# Shaping a minibinder for SUS1

The target is the transcription and mRNA export factor SUS1 from Komagataella.

Target sequence: MTNSDVQHLKQQIQDVLVESGKYDELSNFLRSKLYQVGWTDEINRLTQSIVTNEAKPTFSNVIERIEPKAMDIVPEHIKTEILAKIEEFLKDVVPK

Starting binder: MKKLSEKLAKKIAKKLLDKNKSIKDKDKIFEEVIKEYGLDGVPDLIEEVVEFGYLFPKFLANL

Modelled complex:
């Protein structure tokens, strides 16, 4: 299985989640969990720091700086829970 | 100074995540948000964008 095949499969999985409405559902669930552990507050602090320290903040620059940190500060149990929900959904859409 | 509502922030975040928009177009949308609403709304907007459009795809990449 090539790297190109893996990327195509991951895109197909994302497309299925979007078409089913599950992507929105899982994103809302994730937001609630992240808010409870203080992730939301930390991202807000980082974003405010970036935009107040930049002479001309742009969307691309802000996102480039926030995205790696956003992933790094997600608690492990939330990552595990989200992955389990995605796997559970994928089992439901695959015939036996 | 206008205040950026949660509903409007979600609408703007969806525009910023539109695959058909160029990076240049997205930067322009962001600039207009700062011009109209100031910097106060930017953290909430970025939070919406990151949660909905970047964090979740990264989880898929780790499957």
């Amino acid at each position: 299985m090539t790297n190109s095949d893996v990327q195509h499969l991951k895109q197909q999985i994302q497309d299925v989640l979007v078409e089913s409405g599950k992507y929105d559902e899982l994103s809302n669930f994730l937001r609630s969990k992240l808010y409870q552990v203080g992730w939301t507050d930390e991202i807000n602090r980082l974003t405010q720091s970036i935009v107040t320290n930049e002479a001309k903040p742009t969307f691309s620059n802000v996102i480039e700086r926030i995205e790696p940190k956003a992933m790094d500060i997600v608690p492990e149990h939330i990552k595990t829970e989200i992955l389990a929900k995605i796997e559970e959904f994928l089992k439901d859409v695959v015939p036996k | 100074m206008k205040k950026l509502s949660e509903k409007l922030a979600k609408k703007i975040a969806k525009k910023l995540l539109d695959k058909n928009k160029s990076i240049k177009d997205k930067d322009k949308i962001f600039e207009e948000v700062i011009k109209e609403y100031g910097l106060d709304g930017v953290p909430d907007l970025i939070e919406e964008v990151v949660e909905f459009g970047y964090l979740f795809p990264k989880f898929l990449a780790n499957l």

The structures and binding effects described here, however believable, are computed predictions and have not been measured.

1. Does L39W+E47Q+E48D+F56M show enhanced affinity over the starting binder, our initial working design? No, predicted affinity is comparable, so the working design stays. In the binder's third helix, M56 keeps the target's Y23 and L26 but lets go of L17, I82 and I86. Q47 gives up a salt bridge to target R31, D48 preserves one, and W39 adds target P57. Either these contacts matter little or the gains and losses cancel.

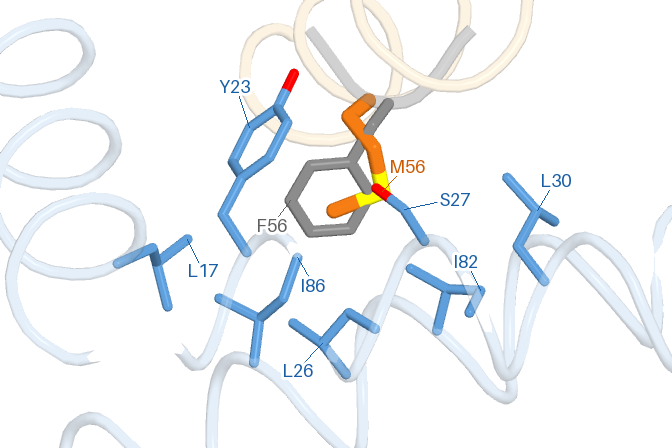
F56M near target L17, Y23, L26, I82 and I86, with the old side chain gray, the new one orange and target residues blue. Dashes in these pictures mark polar contacts in a single prediction; the description keeps to bonds found in a majority of the models.

2. True or false: E51I+F56L would cost the binder some of its binding. False; it is predicted to gain binding, and becomes the working design. Isoleucine at 51 trades a salt bridge with target R31 for packing against S27, L30 and L34, while still touching R31 and W39. L56 leaves target L17, I82 and I86 for S27 and L30. Both substitutions converge on target L30, suggesting that this largely nonpolar patch suits aliphatic side chains.

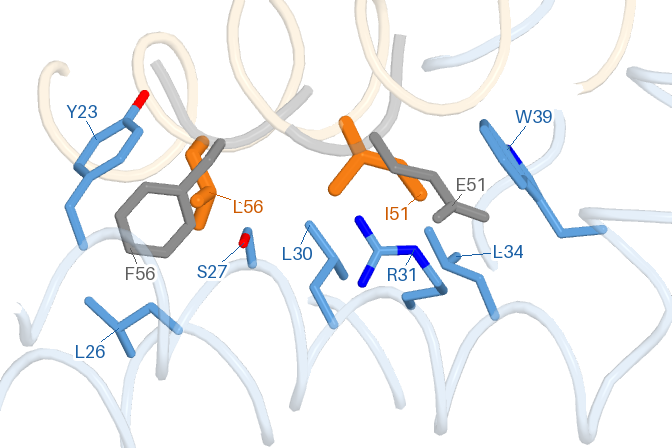
F56L and E51I among target Y23, L26, S27, L30, R31, L34 and W39.

3. If E6P+D27F+F59W were the only difference from the working design, would binding remain the same? No, it is expected to decrease. P6 loses the salt bridge to target R31 and puts a proline in the first helix. In the second helix, F27 cannot make the aspartate's hydrogen bonds to target F59 and S60. The bulkier W59 gains target V74 but loses M71 and L83. Any of these could contribute.

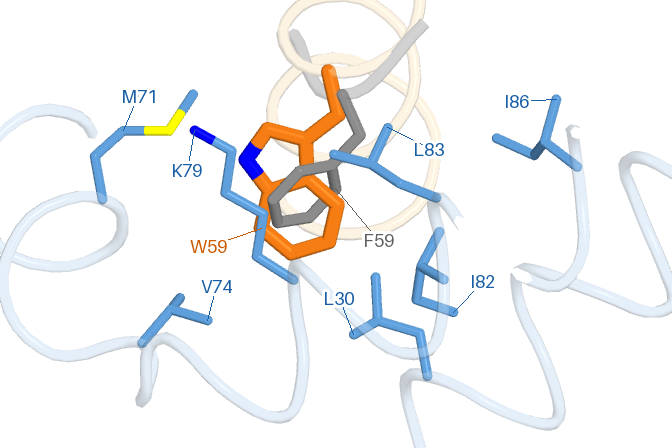
F59W beside target L30, M71, V74, K79, I82 and L83.

4. Does P43D+I46A+E47A hold on to the target more tightly? Seemingly not; its modelled grip loosens. Binder I46, in the third helix, had nestled against target T47, F59, V62 and I66, whereas alanine only grazes the surface. A47 loses target T40, and D43 exchanges packing on T47 for a hydrogen bond to Q48. That polar link probably cannot repay the lost packing.

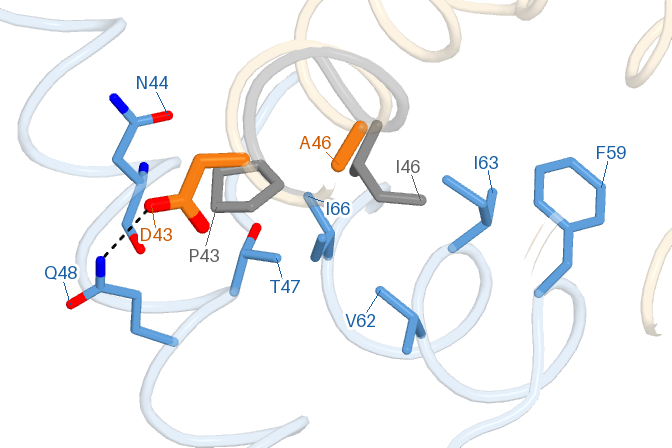
I46A and P43D facing target N44, T47, Q48, F59, V62 and I66.

5. What is the verdict on K58I+L63Y: tighter, looser or the same? Looser, by prediction. I58 touches target M71 just as the lysine did. At the binder's tail, Y63 keeps target I86 and adds E87 and L90. Binder L55 slips off target A70, but the contacts offer no clear explanation. Touching more of the target is not automatically an advantage.

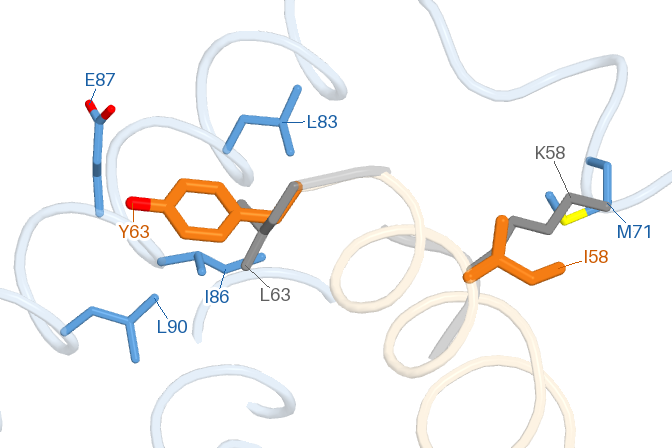
L63Y and K58I with target M71, I86, E87 and L90.

6. Does D27E+F30A+L56F raise, lower or preserve binding? It lowers predicted binding sharply. Binder F30, in the second helix, had covered target P57, T58, F59 and V62, and alanine leaves only a faint touch on F59. E27 retains the aspartate's hydrogen bonds, while the restored F56 regains target I82 and I86 but loses L30. Removing the ring at 30 is the likeliest culprit, though it is not tested alone.

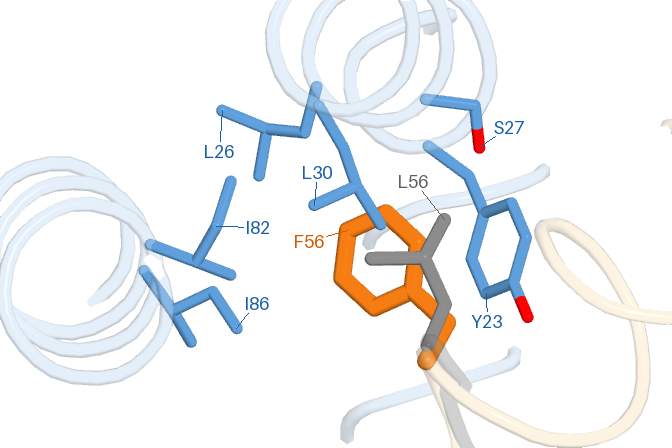
L56F among target Y23, L26, S27, L30, I82 and I86.

7. Does L16F+L55M+L63N improve on the working design's affinity? No, computed affinity is diminished. F16, in the first helix, still meets target F59, and N63 still meets I86. M55 keeps leucine's partners, target L30, W39, A70, M71 and V74, and adds L34. These contacts do not explain the decline, although a more flexible chain at 55 and a polar amide against I86 are possible costs.

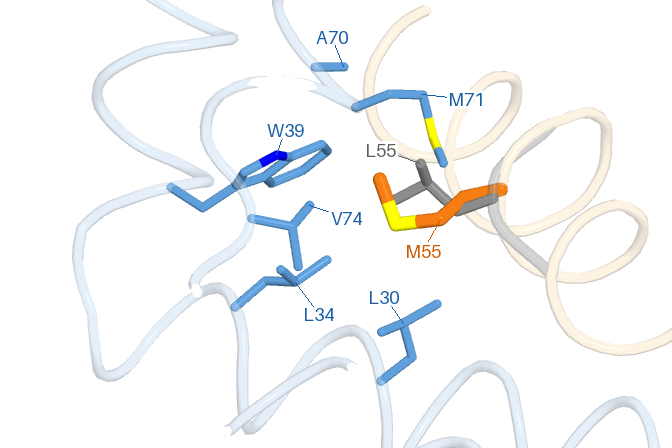
L55M surrounded by target L30, L34, W39, A70, M71 and V74.

8. True or false: K14N+I46W+P57L would give up some binding. True; the predicted loss is large. W46 abandons target T47 and I66 and reaches V51 and P57. The whole binder shifts, and its F30 comes away from target P57, T58 and V62, suggesting that tryptophan is too big for this site. N14 also loses a salt bridge to target D24, while L57 settles against Y23.

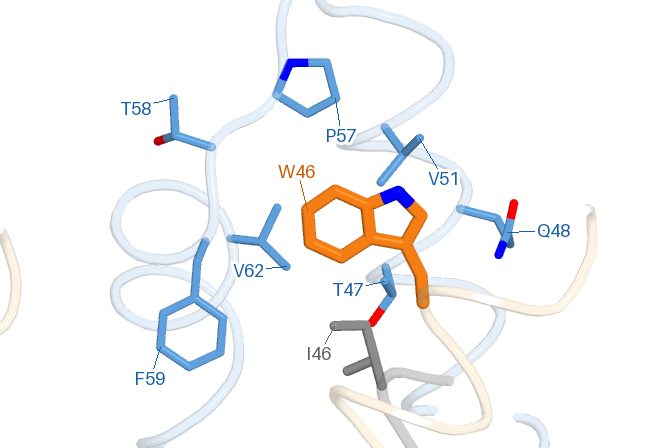
I46W near target T47, V51, P57, T58, F59 and V62.

9. Would binding stay the same with V49W+L55P+N62D? No, the prediction is that it falls. P55 keeps target L30 and W39 and picks up L34, but no longer reaches A70, M71 or V74. Proline also lacks the backbone NH that a helix needs, so it may distort this stretch of the binder. W49 adds target E67, and D62 loses a marginal contact with K10.

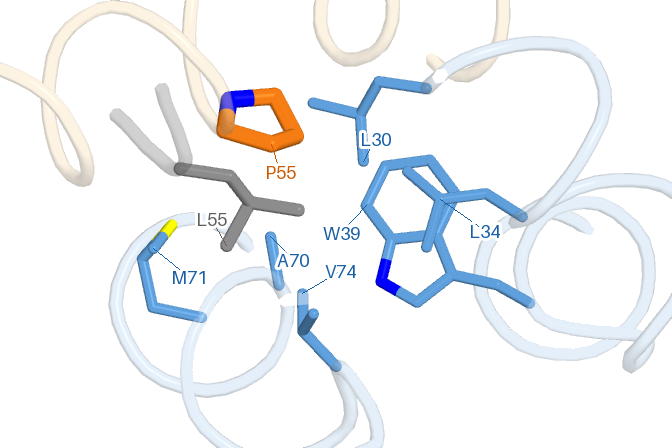
L55P with target L30, L34, W39, A70, M71 and V74.

10. Does L39K+V42I+F59I grip the target more tightly? Seemingly yes, according to the prediction, and it becomes the working design. At the start of the third helix, K39 keeps packing on target V51, adds P57 and hydrogen-bonds to the backbone of V51 and E54. Lysine suits both jobs, with a greasy stem and a hydrogen-donating tip. I42 turns a glancing contact with target V51 into real packing. I59 releases target L30 and M71 but keeps K79, I82 and L83, so a ring appears dispensable there.

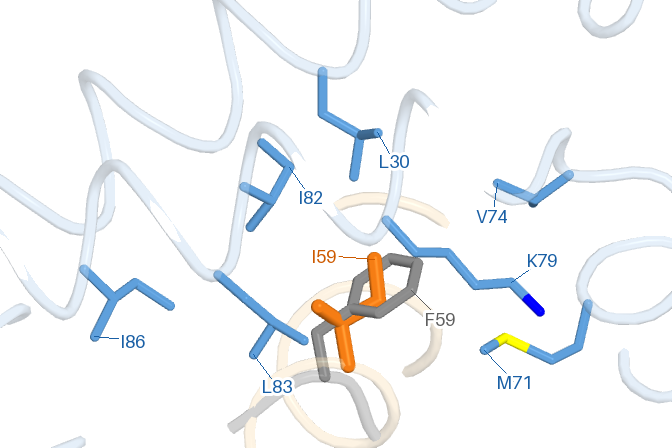
F59I beside target L30, M71, K79, I82 and L83.

11. Is I46L+I51V+L60A tighter, looser or the same? Looser, as modelled. Each substitution gives something up: L46 loses target I63, the shorter V51 loses L34, and A60 leaves Q14 and only brushes I86. Binder E47 regains its salt bridge to target R31, but that is apparently not enough. Even conservative swaps may matter where nonpolar surfaces fit closely.

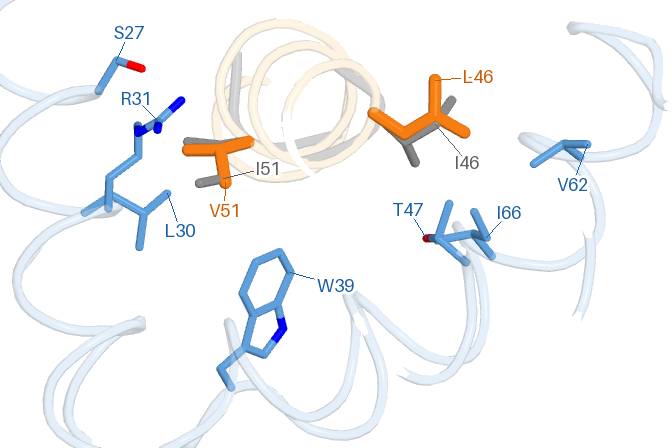
I51V and I46L facing target L30, R31, W39, T47 and V62.

12. Does K21I+L60I strengthen, weaken or preserve binding? It preserves predicted binding, and the working design is unchanged. Binder position 21 lies in a loop and makes no lasting target contact with either side chain. I60 keeps target Q14 and trades I86 for L17 and Y23. This site seems to accept either shape of a medium-sized hydrophobic residue.

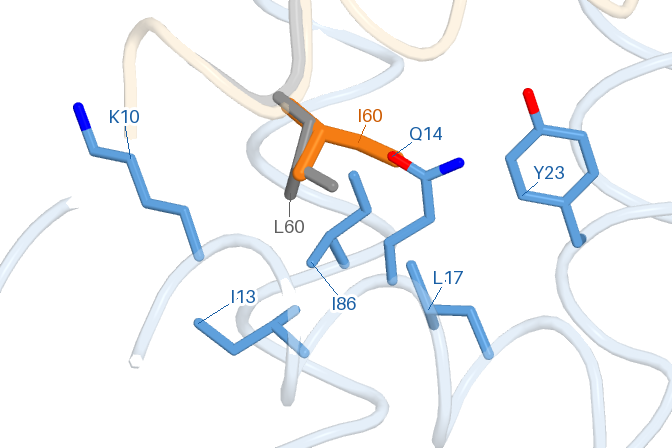
L60I among target Q14, L17, Y23 and I86.

13. Does I42L+L55Y+L56A show enhanced affinity? No, predicted affinity is greatly diminished. A56 retains only target Y23, leaving L26, S27 and L30. Next door, Y55 gains target L34 but loses W39 and A70, while L42 still rests on V51. A large polar ring beside a newly opened gap probably makes a poor match for the nonpolar surface around target L30.

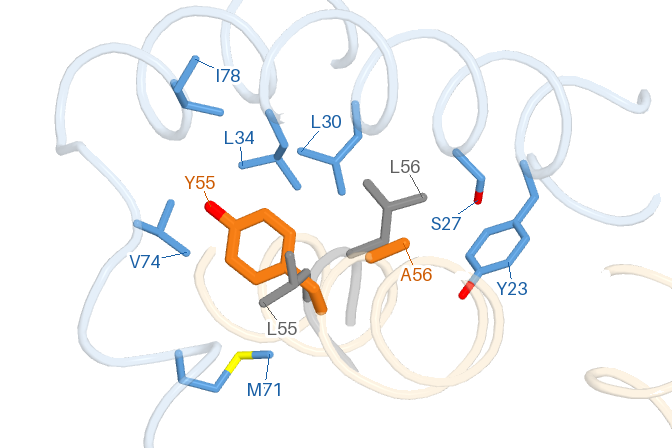
L55Y and L56A near target Y23, S27, L30, L34, M71 and V74.

14. True or false: E47N+V50L+F52L+L55I would sacrifice some binding. False; computed binding improves, and this mutant becomes the working design. Where glutamate made only fleeting contacts, N47 packs against target W39 and hydrogen-bonds to N44. The longer L50 keeps target W39 and extends to E67 and A70. I55 withdraws from A70 and M71 but holds L30, W39 and V74, so the two may share the space well. L52 drops target S27 and keeps its backbone hydrogen bond to Y23.

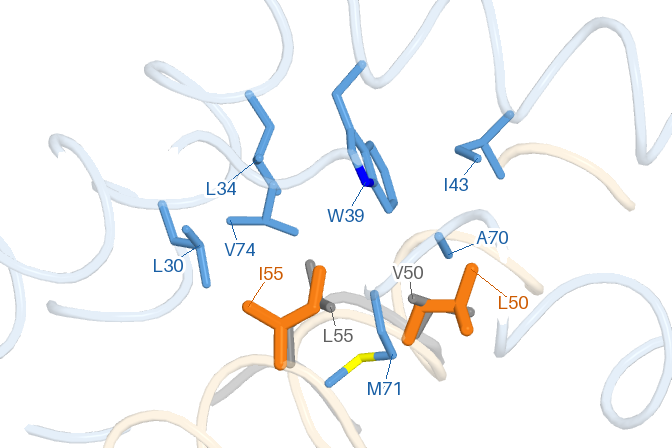
L55I and V50L with target L30, W39, A70, M71 and V74.

15. If K39S+I51G+L52F+I59D were the only change, would binding hold steady? No, it is expected to drop steeply. S39 loses lysine's hydrogen bonds to the target backbone. G51 has no side chain to pack against target S27, L30, R31 and L34, and may loosen the helix. D59 loses target L83 and puts a charge beside I82. F52 regains target S27 and appeared in earlier working designs, making it the least likely cause.

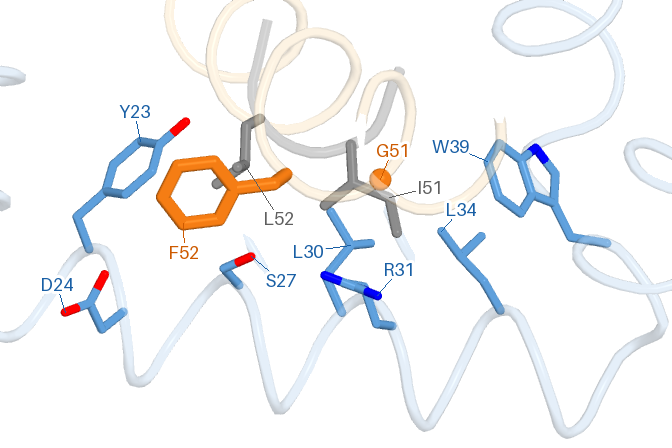
I51G and L52F facing target Y23, S27, L30, R31 and L34.

16. Does L16H+K26Q+I46P+L60Q hold the target more firmly? Seemingly not; its predicted grip is far looser. P46 keeps only target T47, losing F59, V62 and I63, and may bend the helix. H16 all but leaves target F59, though Q26 stays on it. Q60 hydrogen-bonds to the backbone of target K10 but gives up I86. Lost hydrophobic packing plausibly outweighs the new bond.

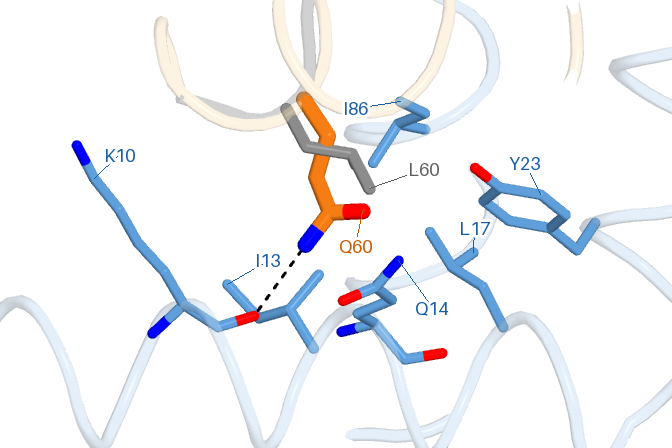
L60Q among target K10, I13, Q14, L17 and I86.

17. What is the verdict on I46N+L50V: tighter, looser or the same? Much looser, the prediction says. N46 hydrogen-bonds to target T47 but loses F59, V62 and I63, while V50 keeps W39 and A70 and loses E67. Valine served at 50 in earlier working designs, so suspicion falls mainly on the polar asparagine at a site that seems to need a greasy side chain.

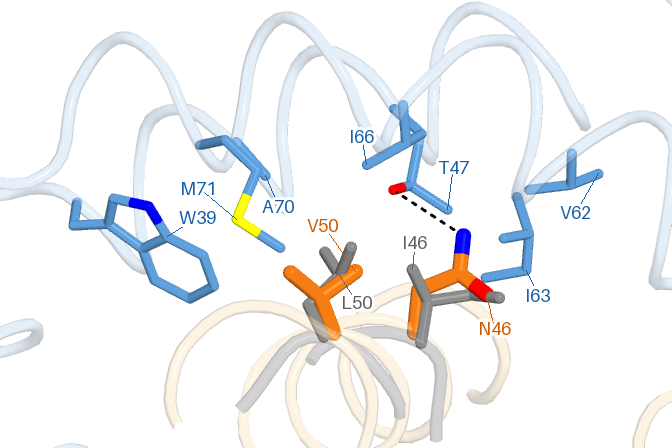
I46N and L50V with target W39, T47, V62, I63 and A70.

The best design overall is mutant 14, which carries L39K+V42I+E47N+V50L+E51I+F52L+L55I+F56L+F59I. It is predicted to bind far better than the starting binder, with a confidently modelled interface.

Final binder: MKKLSEKLAKKIAKKLLDKNKSIKDKDKIFEEVIKEYGKDGIPDLINEVLILGYILPKILANL

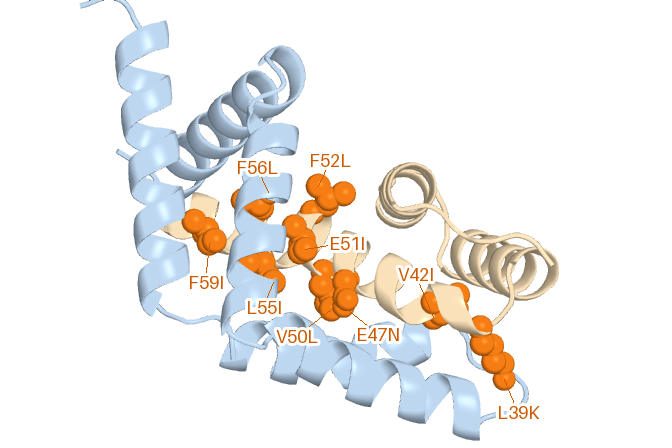
The final complex, with the target pale blue, the binder pale orange and side chains that differ from the start as orange spheres.

What does SUS1 want from a binder? Because the substitutions came in groups, individual preferences are inferences, but the predictions favor medium-sized aliphatic side chains along the third helix. Binder I46 fits against target T47, F59, V62 and I63, and every mutant replacing it fares worse, even with leucine. L50, I51, I55 and L56 cover the region around target L30 and W39. I59 meets target I82 and L83, while leucine or isoleucine at 60 lies against Q14 and L17.

The predictions also favor keeping the binder's F30 ring over target P57 to V62, with polar residues placed where they have partners: D27 at the backbone of target F59 and S60, K39 at that of V51 and E54, and N47 at N44. They disfavor alanine or glycine at packing positions, proline at 46 or 55, large rings at 46, 55 or 59, and polar or charged side chains at 46, 59 or 60.